The target here is a DUF2924 domain-containing protein from Alphaproteobacteria, possibly one domain of a longer protein, and the binder is a 117-residue nanobody. Numbering is sequential along each chain shown, not an antibody scheme.

Target sequence: MRADRDRPITGTRLLREWQGVEQVVTVTADGFEWQGRPYKSLSAIARAITGTRWNGWVFFGLRNHRGRT

The site combines a strand (R16, E17, W18), helical residues (S43, T50, W57, V58, F59) and loops (S41, T52 to N55, G61 to R63, H65 to R68). Two things stand out: exposed aromatics, especially W18 and W54, and a lot of arginine, with E17 as the only acid.

Everything below, poses and binding verdicts alike, was worked out from predicted structures, and nothing was tested in the lab.

Starting binder, the first parent: QVQLQESGGGLVQPGGSLRLSCAASGSISDFADLGWYRQAPGKQRELVAAINGAGSTLYADSVKGRFTISRDNAKNTVYLQMNSLKPEDTAVYYCTAGAKDNDDEYWGQGTQVTVSS

Predicted complex (target, then binder):
């Protein structure tokens, strides 16, 4: 079975600089952690960081689990 | 099903400019964000630029100041204006759209940009 290479593994740190501040997200077994708080999705974190809606995979510059066209 | 179609790629000399366009088959206001990735030979895909519904933008450090992303909701089109092009910008450029309610992304077929003497 082919693994989805775009999905980060538990323990991976995702980085994004936003307005001069580097934001760090840790991938956890149950989701994600940002600033010591758990989140279920990267999109929730991106909204918390920016105050506007983002797709979290786009915000952190990640390849999605698959392309859709 | 969303379809994204890129245009505007081509061969250009260093220092030149290109404008990429991406037409969507549906309303681009239905997405959280729209953007461009690129993939050069032997490298992984990287995010180039993205713009969300509120007009906030992201750029890769390597393109800041040279590239500008914009959107036209009435035309269902997103643009990438690429100025001061360098050979390092040579890649296939993909238009992308990020879903609002999950982590799905939609991708175009890609358009080749070649910056060479």
């Amino acid at each position: 079975m082919r693994a989805d290479r775009d999905r980060p593994i538990t323990g991976t740190r995702l980085l994004r600089e936003w307005q001069g501040v580097e934001q760090v997200v840790t991938v956890t077994a149950d989701g994600f952690e940002w600033q010591g708080r758990p989140y279920k999705s990267l999109s929730a974190i991106a909204r918390a960081i920016t105050g506007t809606r983002w797709n979290g995979w786009v915000f952190f510059g990640l390849r999605n689990h698959r392309g859709r066209t | 099903q969303v379809q994204l179609q890129e245009s505007g790629g081509g061969l250009v000399q260093p220092g030149g400019s290109l404008r990429l366009s991406c037409a969507a088959s549906g309303s681009i206001s239905d997405f959280a964000d729209l953007g461009w990735y690129r993939q050069a030979p032997g490298k992984q895909r990287e995010l180039v630029a993205a713009i969300n519904g509120a007009g906030s933008t992201l750029y890769a450090d390597s393109v800041k100041g040279r590239f500008t992303i914009s959107r036209d909701n009435a035309k269902n089109t997103v643009y990438l204006q690429m100025n001061s092009l360098k050979p390092e910008d040579t890649a296939v450029y993909y238009c992308t759209a990020g879903a609002k309610d999950n982590d799905d992304e939609y991708w175009g077929q890609g358009t080749q940009v070649t910056v060479s003497s």

The model could not place this parent on the target with any confidence, so its early contacts can't be read reliably.

## D33Y/A50Y/L58I

This design made three changes to the parent: D33Y in CDR1, plus A50Y and L58I in CDR2. Per the model, binding moved downward, so the parent stayed. Neither version had a trustworthy pose, so contacts don't explain the drop. Two tyrosines add a lot of bulk, one replacing a small alanine and the other a charged aspartate, and that may have hurt. With three changes at once, none can be blamed.

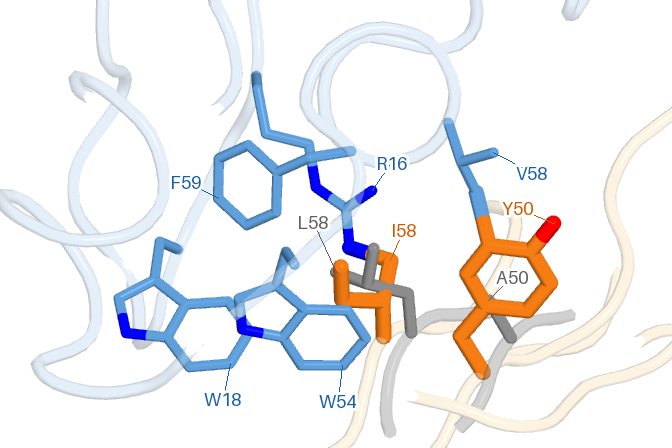
D33Y/A50Y/L58I, showing L58I and A50Y near target residues R16, W18, W54, V58 and F59, with the old side chain in gray, the new one in orange and the target in blue. Throughout, dashed lines are the polar contacts of just the one model drawn; a bond that most other predictions lack is treated as absent in the text.

## L58I

Here L58I, in CDR2, was the only change. Versus the parent, this variant was probably an equally good binder, and the parent was kept. The pose was still unsettled, so no contact could be compared. Leucine and isoleucine are both greasy and the same size, differing only in where they branch, so a flat result is plausible. It also suggests that L58I alone did not cause the previous drop.

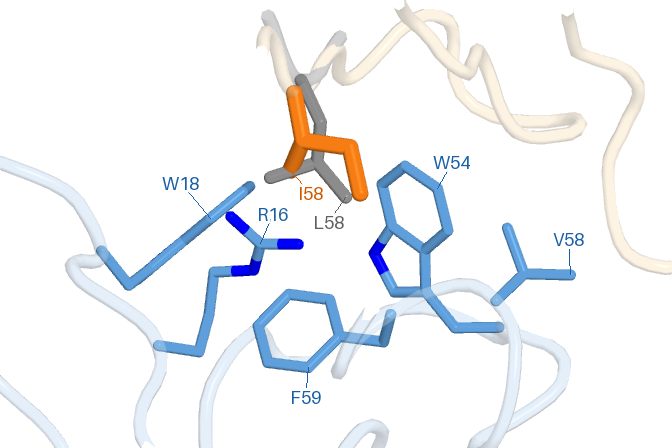
L58I, with target residues R16, W18, W54, V58 and F59.

## A99S

The change was A99S, in CDR3. With it, the binder was predicted to grip the target about the same, and the parent carried on unchanged. There was no dependable placement before or after. Serine adds just one small hydroxyl to alanine, which probably wasn't enough to shift anything.

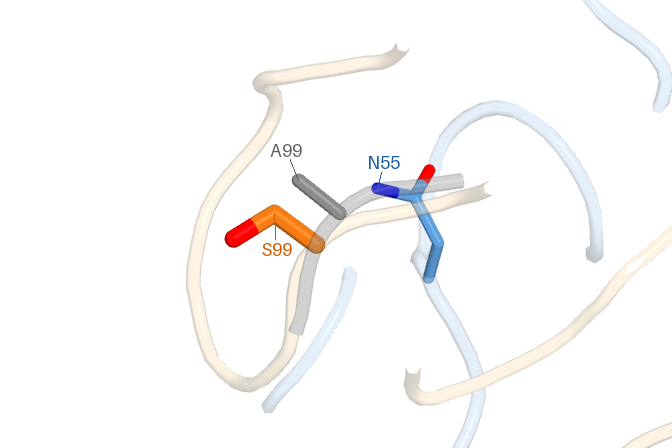
A99S, with target residue N55.

## L58M/G98L/D103Y

This design combined L58M in CDR2 with G98L and D103Y in CDR3. Per the model, binding moved downward from the parent, which was retained. Again, the contacts can't say why, since no pose held up. Swapping G98 for leucine puts a bulky side chain where there was none, which may have disturbed the loop. The three changes came together, so that remains a guess.

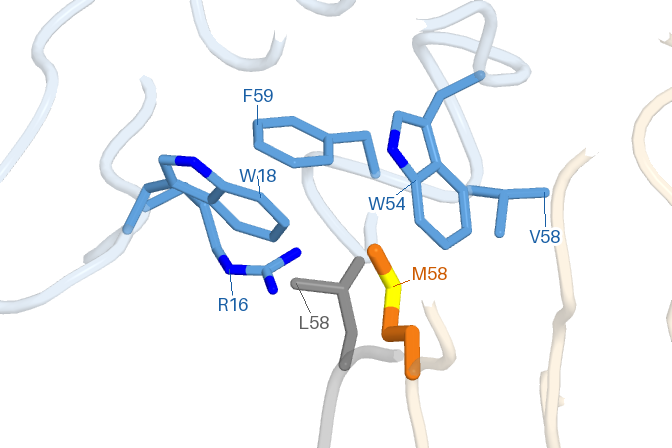
L58M from the L58M/G98L/D103Y design, with target residues R16, W18, W54, V58 and F59.

## A50S/N52S/S56R

All three changes were in CDR2: A50S, N52S and S56R. Versus the parent, this was probably the weaker binder, and it was dropped. The model offered no reliable contacts to compare. S56R adds positive charge to a binder facing an arginine-rich target, which could plausibly cause repulsion, but the other two changes may have contributed just as much.

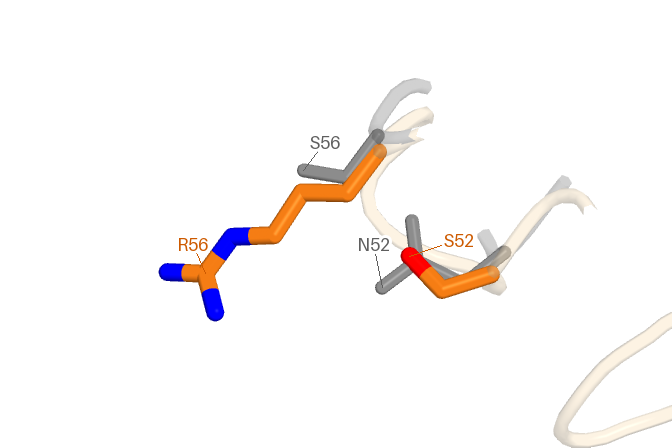
N52S and S56R, with the old binder laid onto the new pose and no target residue close enough to be drawn.

## Y106F

Y106F, near the end of CDR3, was tried alone. The modelled binder gripped the target about the same with it, so the parent stayed. The change removes a hydroxyl and keeps the aromatic ring. No pose was firm enough to show what Y106 was doing, but the hydroxyl was probably not important.

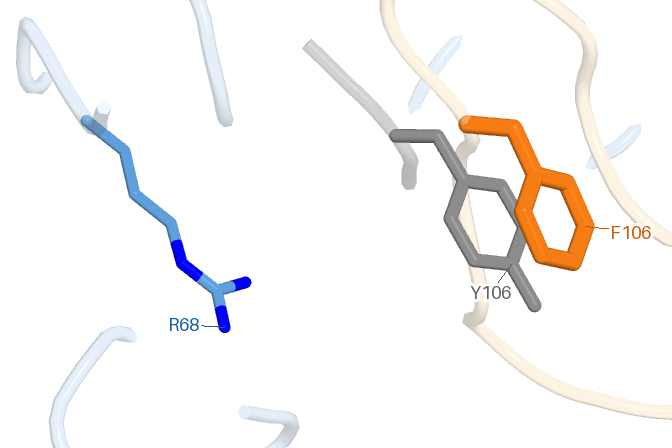
Y106F, with target residue R68.

## A50I/N52I/E105L

This design had A50I and N52I in CDR2 and E105L in CDR3, all toward greasy side chains. Per the model, binding moved downward, and the parent was kept. Neither pose was dependable, so the contacts give no reason. One candidate is N52I, which trades an amide that can hydrogen bond for a side chain that can't. The design doesn't separate it from the other two.

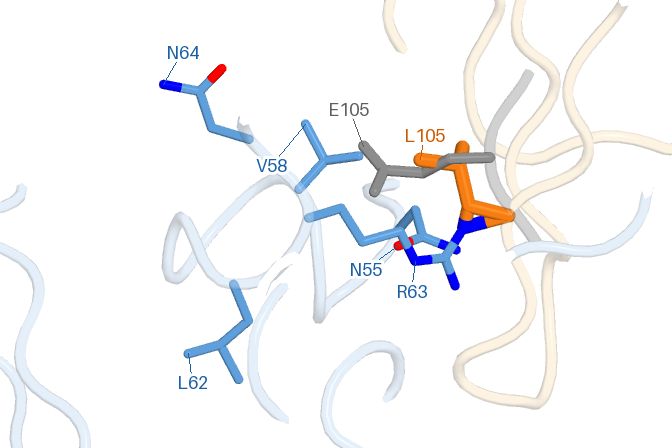
E105L from the A50I/N52I/E105L design, with target residues N55, V58, L62, R63 and N64.

## A32G/I51V/D103N

The changes were A32G in CDR1, I51V in CDR2 and D103N in CDR3. Versus the parent, this variant was probably an equally good binder, so nothing was carried forward. This time the changed residues could be placed, but they did little: G32 made no lasting contact with the target, V51 only brushed W54, and N103 came weakly near N55 and R66. Contacts that thin fit a flat result.

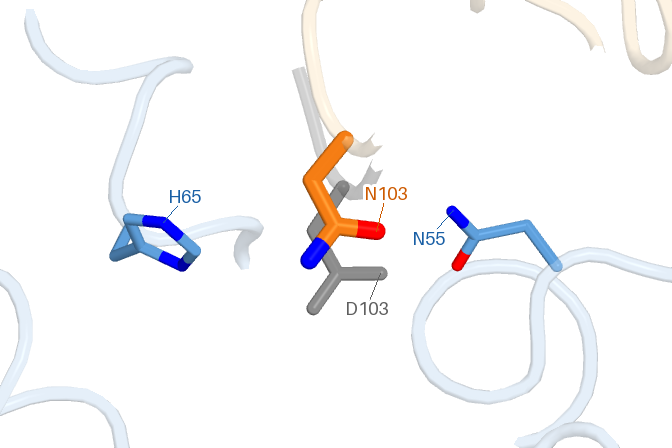
D103N from the A32G/I51V/D103N design, with the old binder laid onto the new pose and target residues N55 and H65.

## I51L/S56W/L58I

Three CDR2 changes went in together: I51L, S56W and L58I. With them, the binder was expected to grip the target about the same, and the parent remained. S56W was the big one, a small polar side chain replaced by a large aromatic. The model still had no settled pose, so it isn't clear whether the tryptophan found a partner.

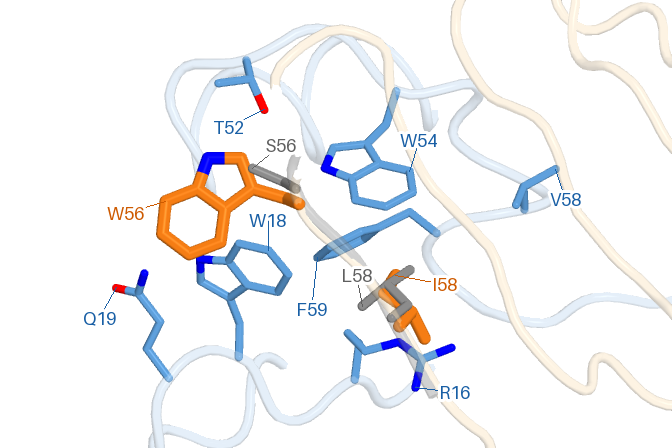
L58I and S56W from the I51L/S56W/L58I design, with target residues R16, W18, Q19, T52, W54, V58 and F59.

## S56Q/L58I/A99G

This design changed S56Q and L58I in CDR2 and A99G in CDR3. Per the model, binding moved upward, and all three changes were carried forward into a new parent.

The changed residues now had readable contacts. Q56 lay against the target's W18, T52 and W54, and its side chain hydrogen bonded to T52, W54 and the backbone of T50. I58 nestled among R16, W18, W54 and F59, and G99 made a hydrogen bond to N55 through its own backbone. Glutamine probably suits its spot because it can hydrogen bond while also covering aromatic surface. L58I had been neutral alone in the earlier parent, but the gain still belongs to the trio, not to any one member.

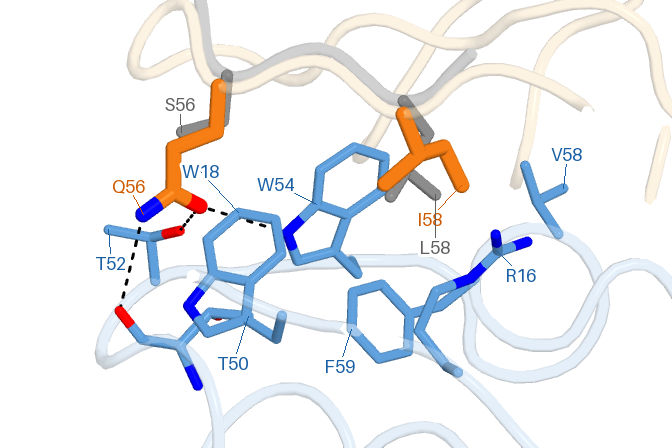
L58I and S56Q from the S56Q/L58I/A99G design, with target residues R16, W18, T50, T52, W54, V58 and F59.

## A54T/I58W

Both changes were in CDR2: A54T and I58W. Versus the new parent, this was probably the weaker binder, so A54 and I58 stayed. In the parent, A54 sat against T52 and I58 filled the space among R16, W18, W54 and F59. After the changes, the model lost its confident placement. Tryptophan is much larger than isoleucine and may have been too big for that pocket, though A54T could share the blame.

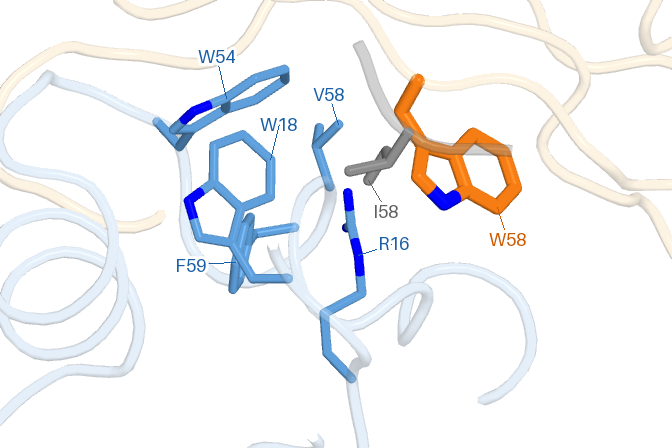
I58W from the A54T/I58W design, with target residues R16, W18, W54, V58 and F59.

## D104A

D104A, in CDR3, was a single change. With it, the binder was predicted to grip the target about the same, and it was not carried forward. D104 had made a hydrogen bond to N55 through its backbone, not its acid group. A104 lost that bond and only grazed M1 and N55. Since the aspartate side chain had no clear job, losing it probably cost little.

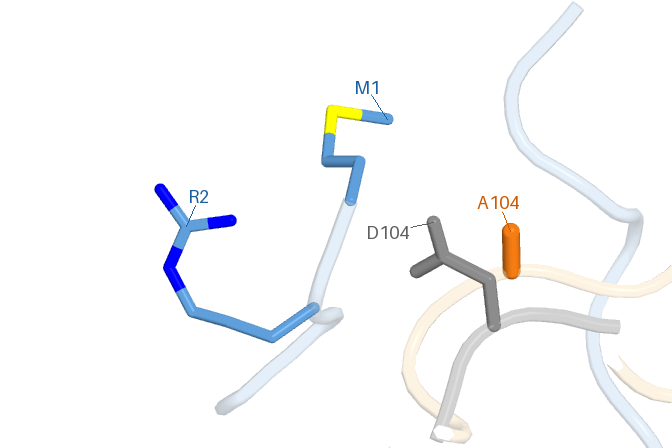
D104A, with target residues M1 and R2.

## A32G/D33S/N52D

This design changed A32G and D33S in CDR1 and N52D in CDR2. Per the model, binding moved downward, and the parent was kept. All three residues had been working. A32 rested on R53, W54 and N55. D33 touched W54, N55 and V58, and its side chain hydrogen bonded to the backbone of N55. N52 bonded to T52 and the backbone of R53 while lying against W54. The confident pose disappeared, probably because so many contacts around W54 were disturbed at once.

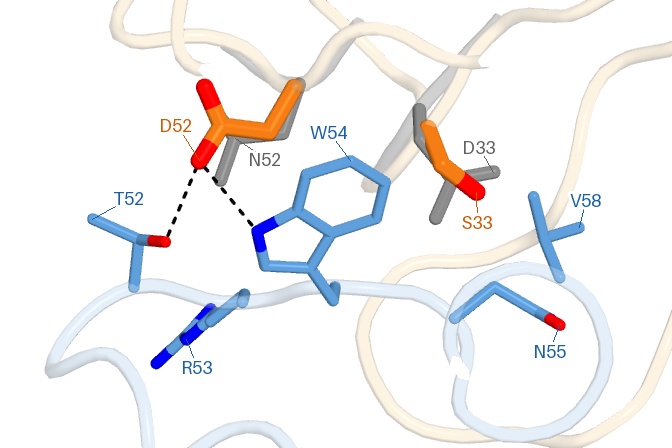
D33S and N52D from the A32G/D33S/N52D design, with target residues T52, R53, W54, N55 and V58.

## N102D

N102D, in CDR3, was the only change. Versus the parent, this was probably the stronger binder, and N102D was carried forward. N102 had made no lasting contact. D102 hydrogen bonded through its side chain to S43 and to the backbones of L42, S43 and G56, and also touched W57. An acid is a strong hydrogen bond acceptor, which likely helped. The loop shifted too: the backbone bond to N55 passed from D104 to D103, D33 lost its contact with N55, and K100 came near R53, an unhelpful pairing of like charges.

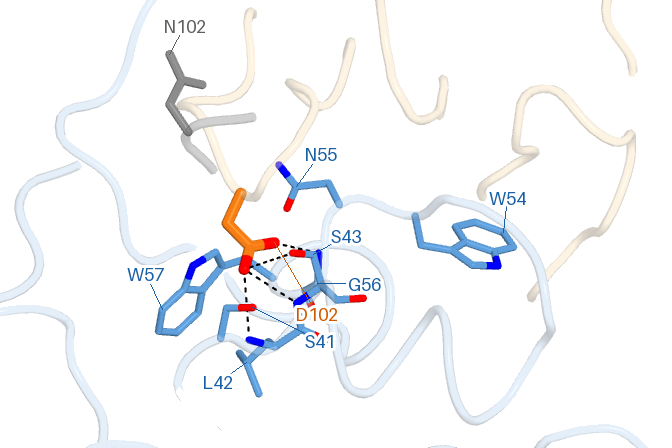
N102D, with the old binder laid onto the new pose and target residues S41, L42, S43, W54, N55, G56 and W57.

## D33S

D33S, in CDR1, was tested alone. The binder was modelled to grip the target worse with it, so D33 stayed. S33 kept the side-chain hydrogen bond to the backbone of N55 and still touched V58, but it no longer reached W54. Elsewhere, D101 lost its salt bridge with R53 and D102 lost some contacts, while Q44 picked up R63. Serine is smaller and uncharged, so it was probably a poorer fit beside W54 on this positive surface.

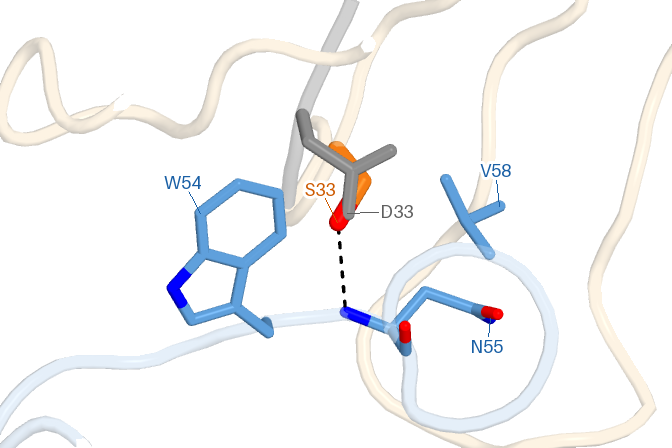
D33S, with target residues W54, N55 and V58.

## D103Q/D104S

Two neighboring CDR3 acids were replaced: D103Q and D104S. Per the model, binding moved downward from the parent, which was kept. D103 had made a backbone hydrogen bond to N55, while D104 was only loosely near M1 and R66. Afterward, both new residues merely skimmed N55, and the binder's W107 lost its contact with R63. The missing backbone bond is a likely factor, but the two changes can't be separated.

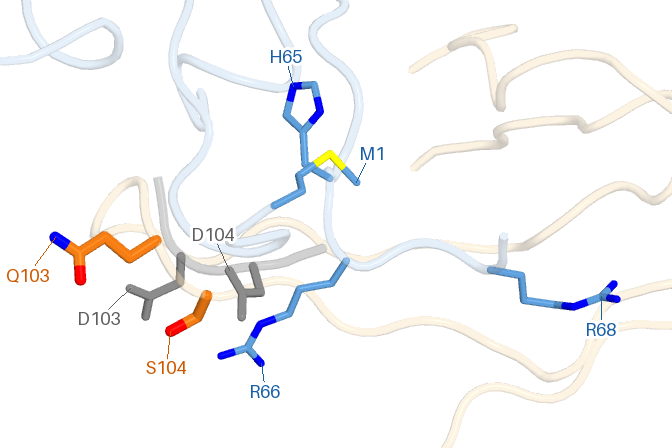
D104S and D103Q, with target residues M1, H65, R66 and R68.

## D104A/E105I

This design paired D104A with E105I, both in CDR3. Versus the parent, it was probably the stronger binder, and both changes were carried forward. D104 and E105 had made only faint contacts. Now A104 sat against G67 and I105 against V58, Y37 gained contact with L62, and D103 formed a salt bridge with R68. A greasy isoleucine beside valine is a sensible match. D104A had been neutral alone in an earlier parent, which hints at E105I or the pairing, but doesn't prove either.

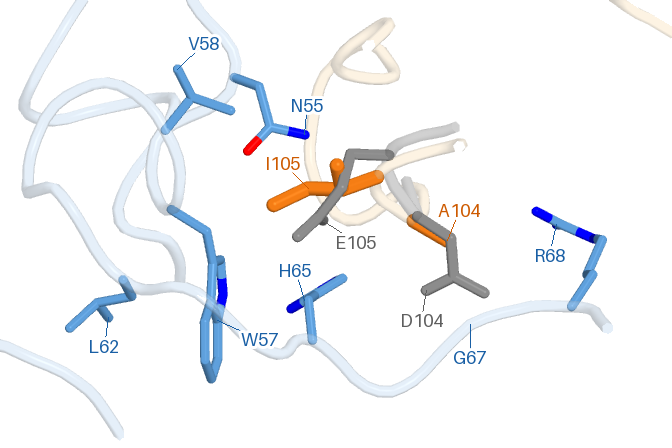
E105I and D104A, with target residues N55, W57, V58, L62, H65, G67 and R68.

## D103G

D103G, in CDR3, was a single change. With it, the binder was expected to grip the target about the same, so D103 stayed. Glycine has no side chain, and the salt bridge with R68 went with it. The hydrogen bond from the residue's backbone to N55 survived, and D102 gained contact with S41. The backbone bond probably mattered more here than the charge.

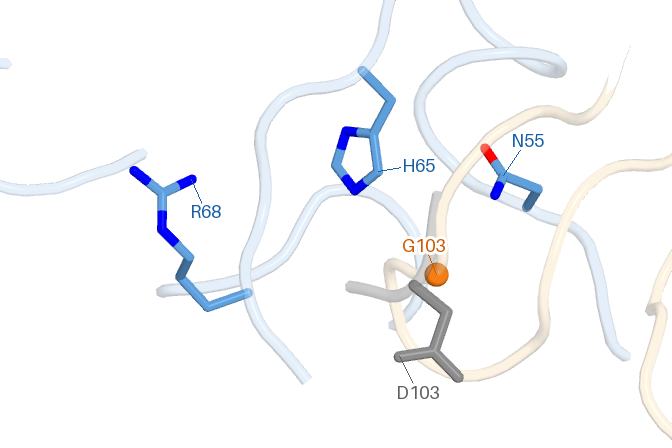
D103G, with target residues N55, H65 and R68.

## A32W/Y106W

The two changes were A32W in CDR1 and Y106W in CDR3. Per the model, binding moved neither up nor down, and the parent was kept. W32 touched R53 and W54, just as A32 had. W106 made firmer contact with R68 than Y106 did, and D101 gained a backbone hydrogen bond to N55. K100 also moved away from R53, but D103 lost its salt bridge with R68. These gains and losses probably cancelled out.

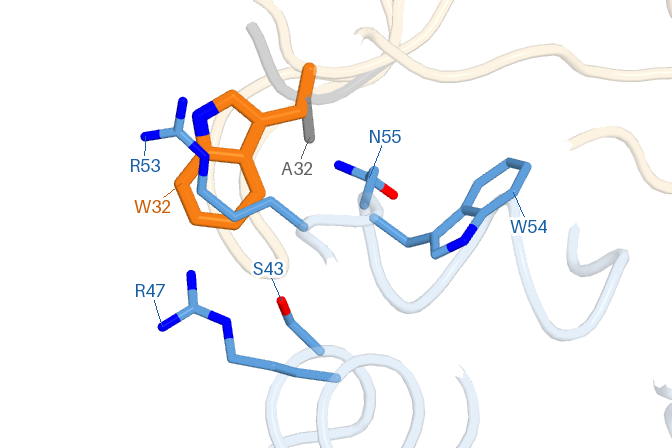
A32W from the A32W/Y106W design, with target residues S43, R47, R53, W54 and N55.

## The best design and what this target wants

The best design overall was D104A/E105I, which also carried S56Q, L58I, A99G and N102D. It was predicted to bind far better than the starting binder, with a confident pose.

Final sequence: QVQLQESGGGLVQPGGSLRLSCAASGSISDFADLGWYRQAPGKQRELVAAINGAGQTIYADSVKGRFTISRDNAKNTVYLQMNSLKPEDTAVYYCTAGGKDDDAIYWGQGTQVTVSS

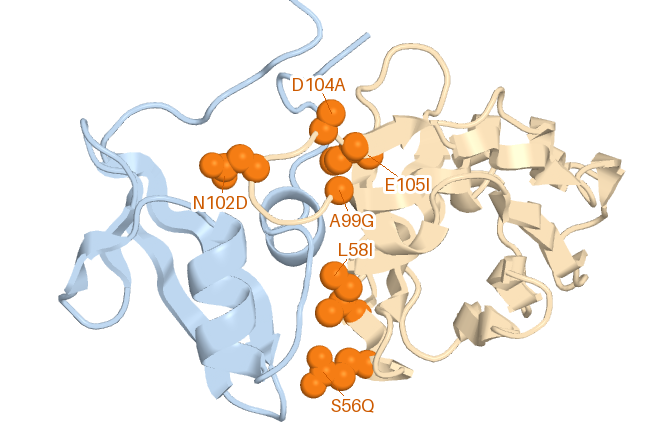
The whole final complex, with the target in pale blue, the binder in pale orange and the side chains that differ from the start as orange spheres.

The predictions favor building around W54. In the final model A32, D33, N52, Q56 and I58 all touched it. Position 58 seems to want a medium-sized greasy side chain among R16, W18, W54 and F59. Isoleucine worked there, while the designs with tryptophan or methionine did worse, though always alongside other changes. Position 56 favors glutamine, which can bond to T50, T52 and W54 while covering W18. Tryptophan there came out neutral and arginine was in a losing design, both in mixed sets.

Keep D33: serine alone was predicted to be worse. Keep N52 too, since its side chain bonds to T52 and the R53 backbone. Serine, isoleucine and aspartate there all appeared in weaker designs, but never alone. Position 32 looks tolerant, as glycine and tryptophan each appeared in a neutral design.

In CDR3, the backbone hydrogen bonds to N55 from G99 and D103 look worth protecting. D103G kept its bond and held level, while D103Q/D104S lost it and fell. N102D helped on its own, but its contacts with S43 and its neighbors aren't among the main ones in the final model, so treat the reason with caution. At 105, a greasy side chain against V58 is favored in the final setting. E105L was in a weaker design, but with N52I and A50I.

The framework contributes as well: K64 pairs with E17, L47 covers V58 and G61, Y37 reaches L62 and R63, and Q44 and W107 meet R63.

As for what to avoid, the predictions speak against crowding position 58, trimming D33 and disturbing N52. Be wary of adding positive charge against all that arginine: K100 already sits close to R53. Acids look like a better general match, but they need a real partner, since giving up D104 and E105 together came with a predicted gain.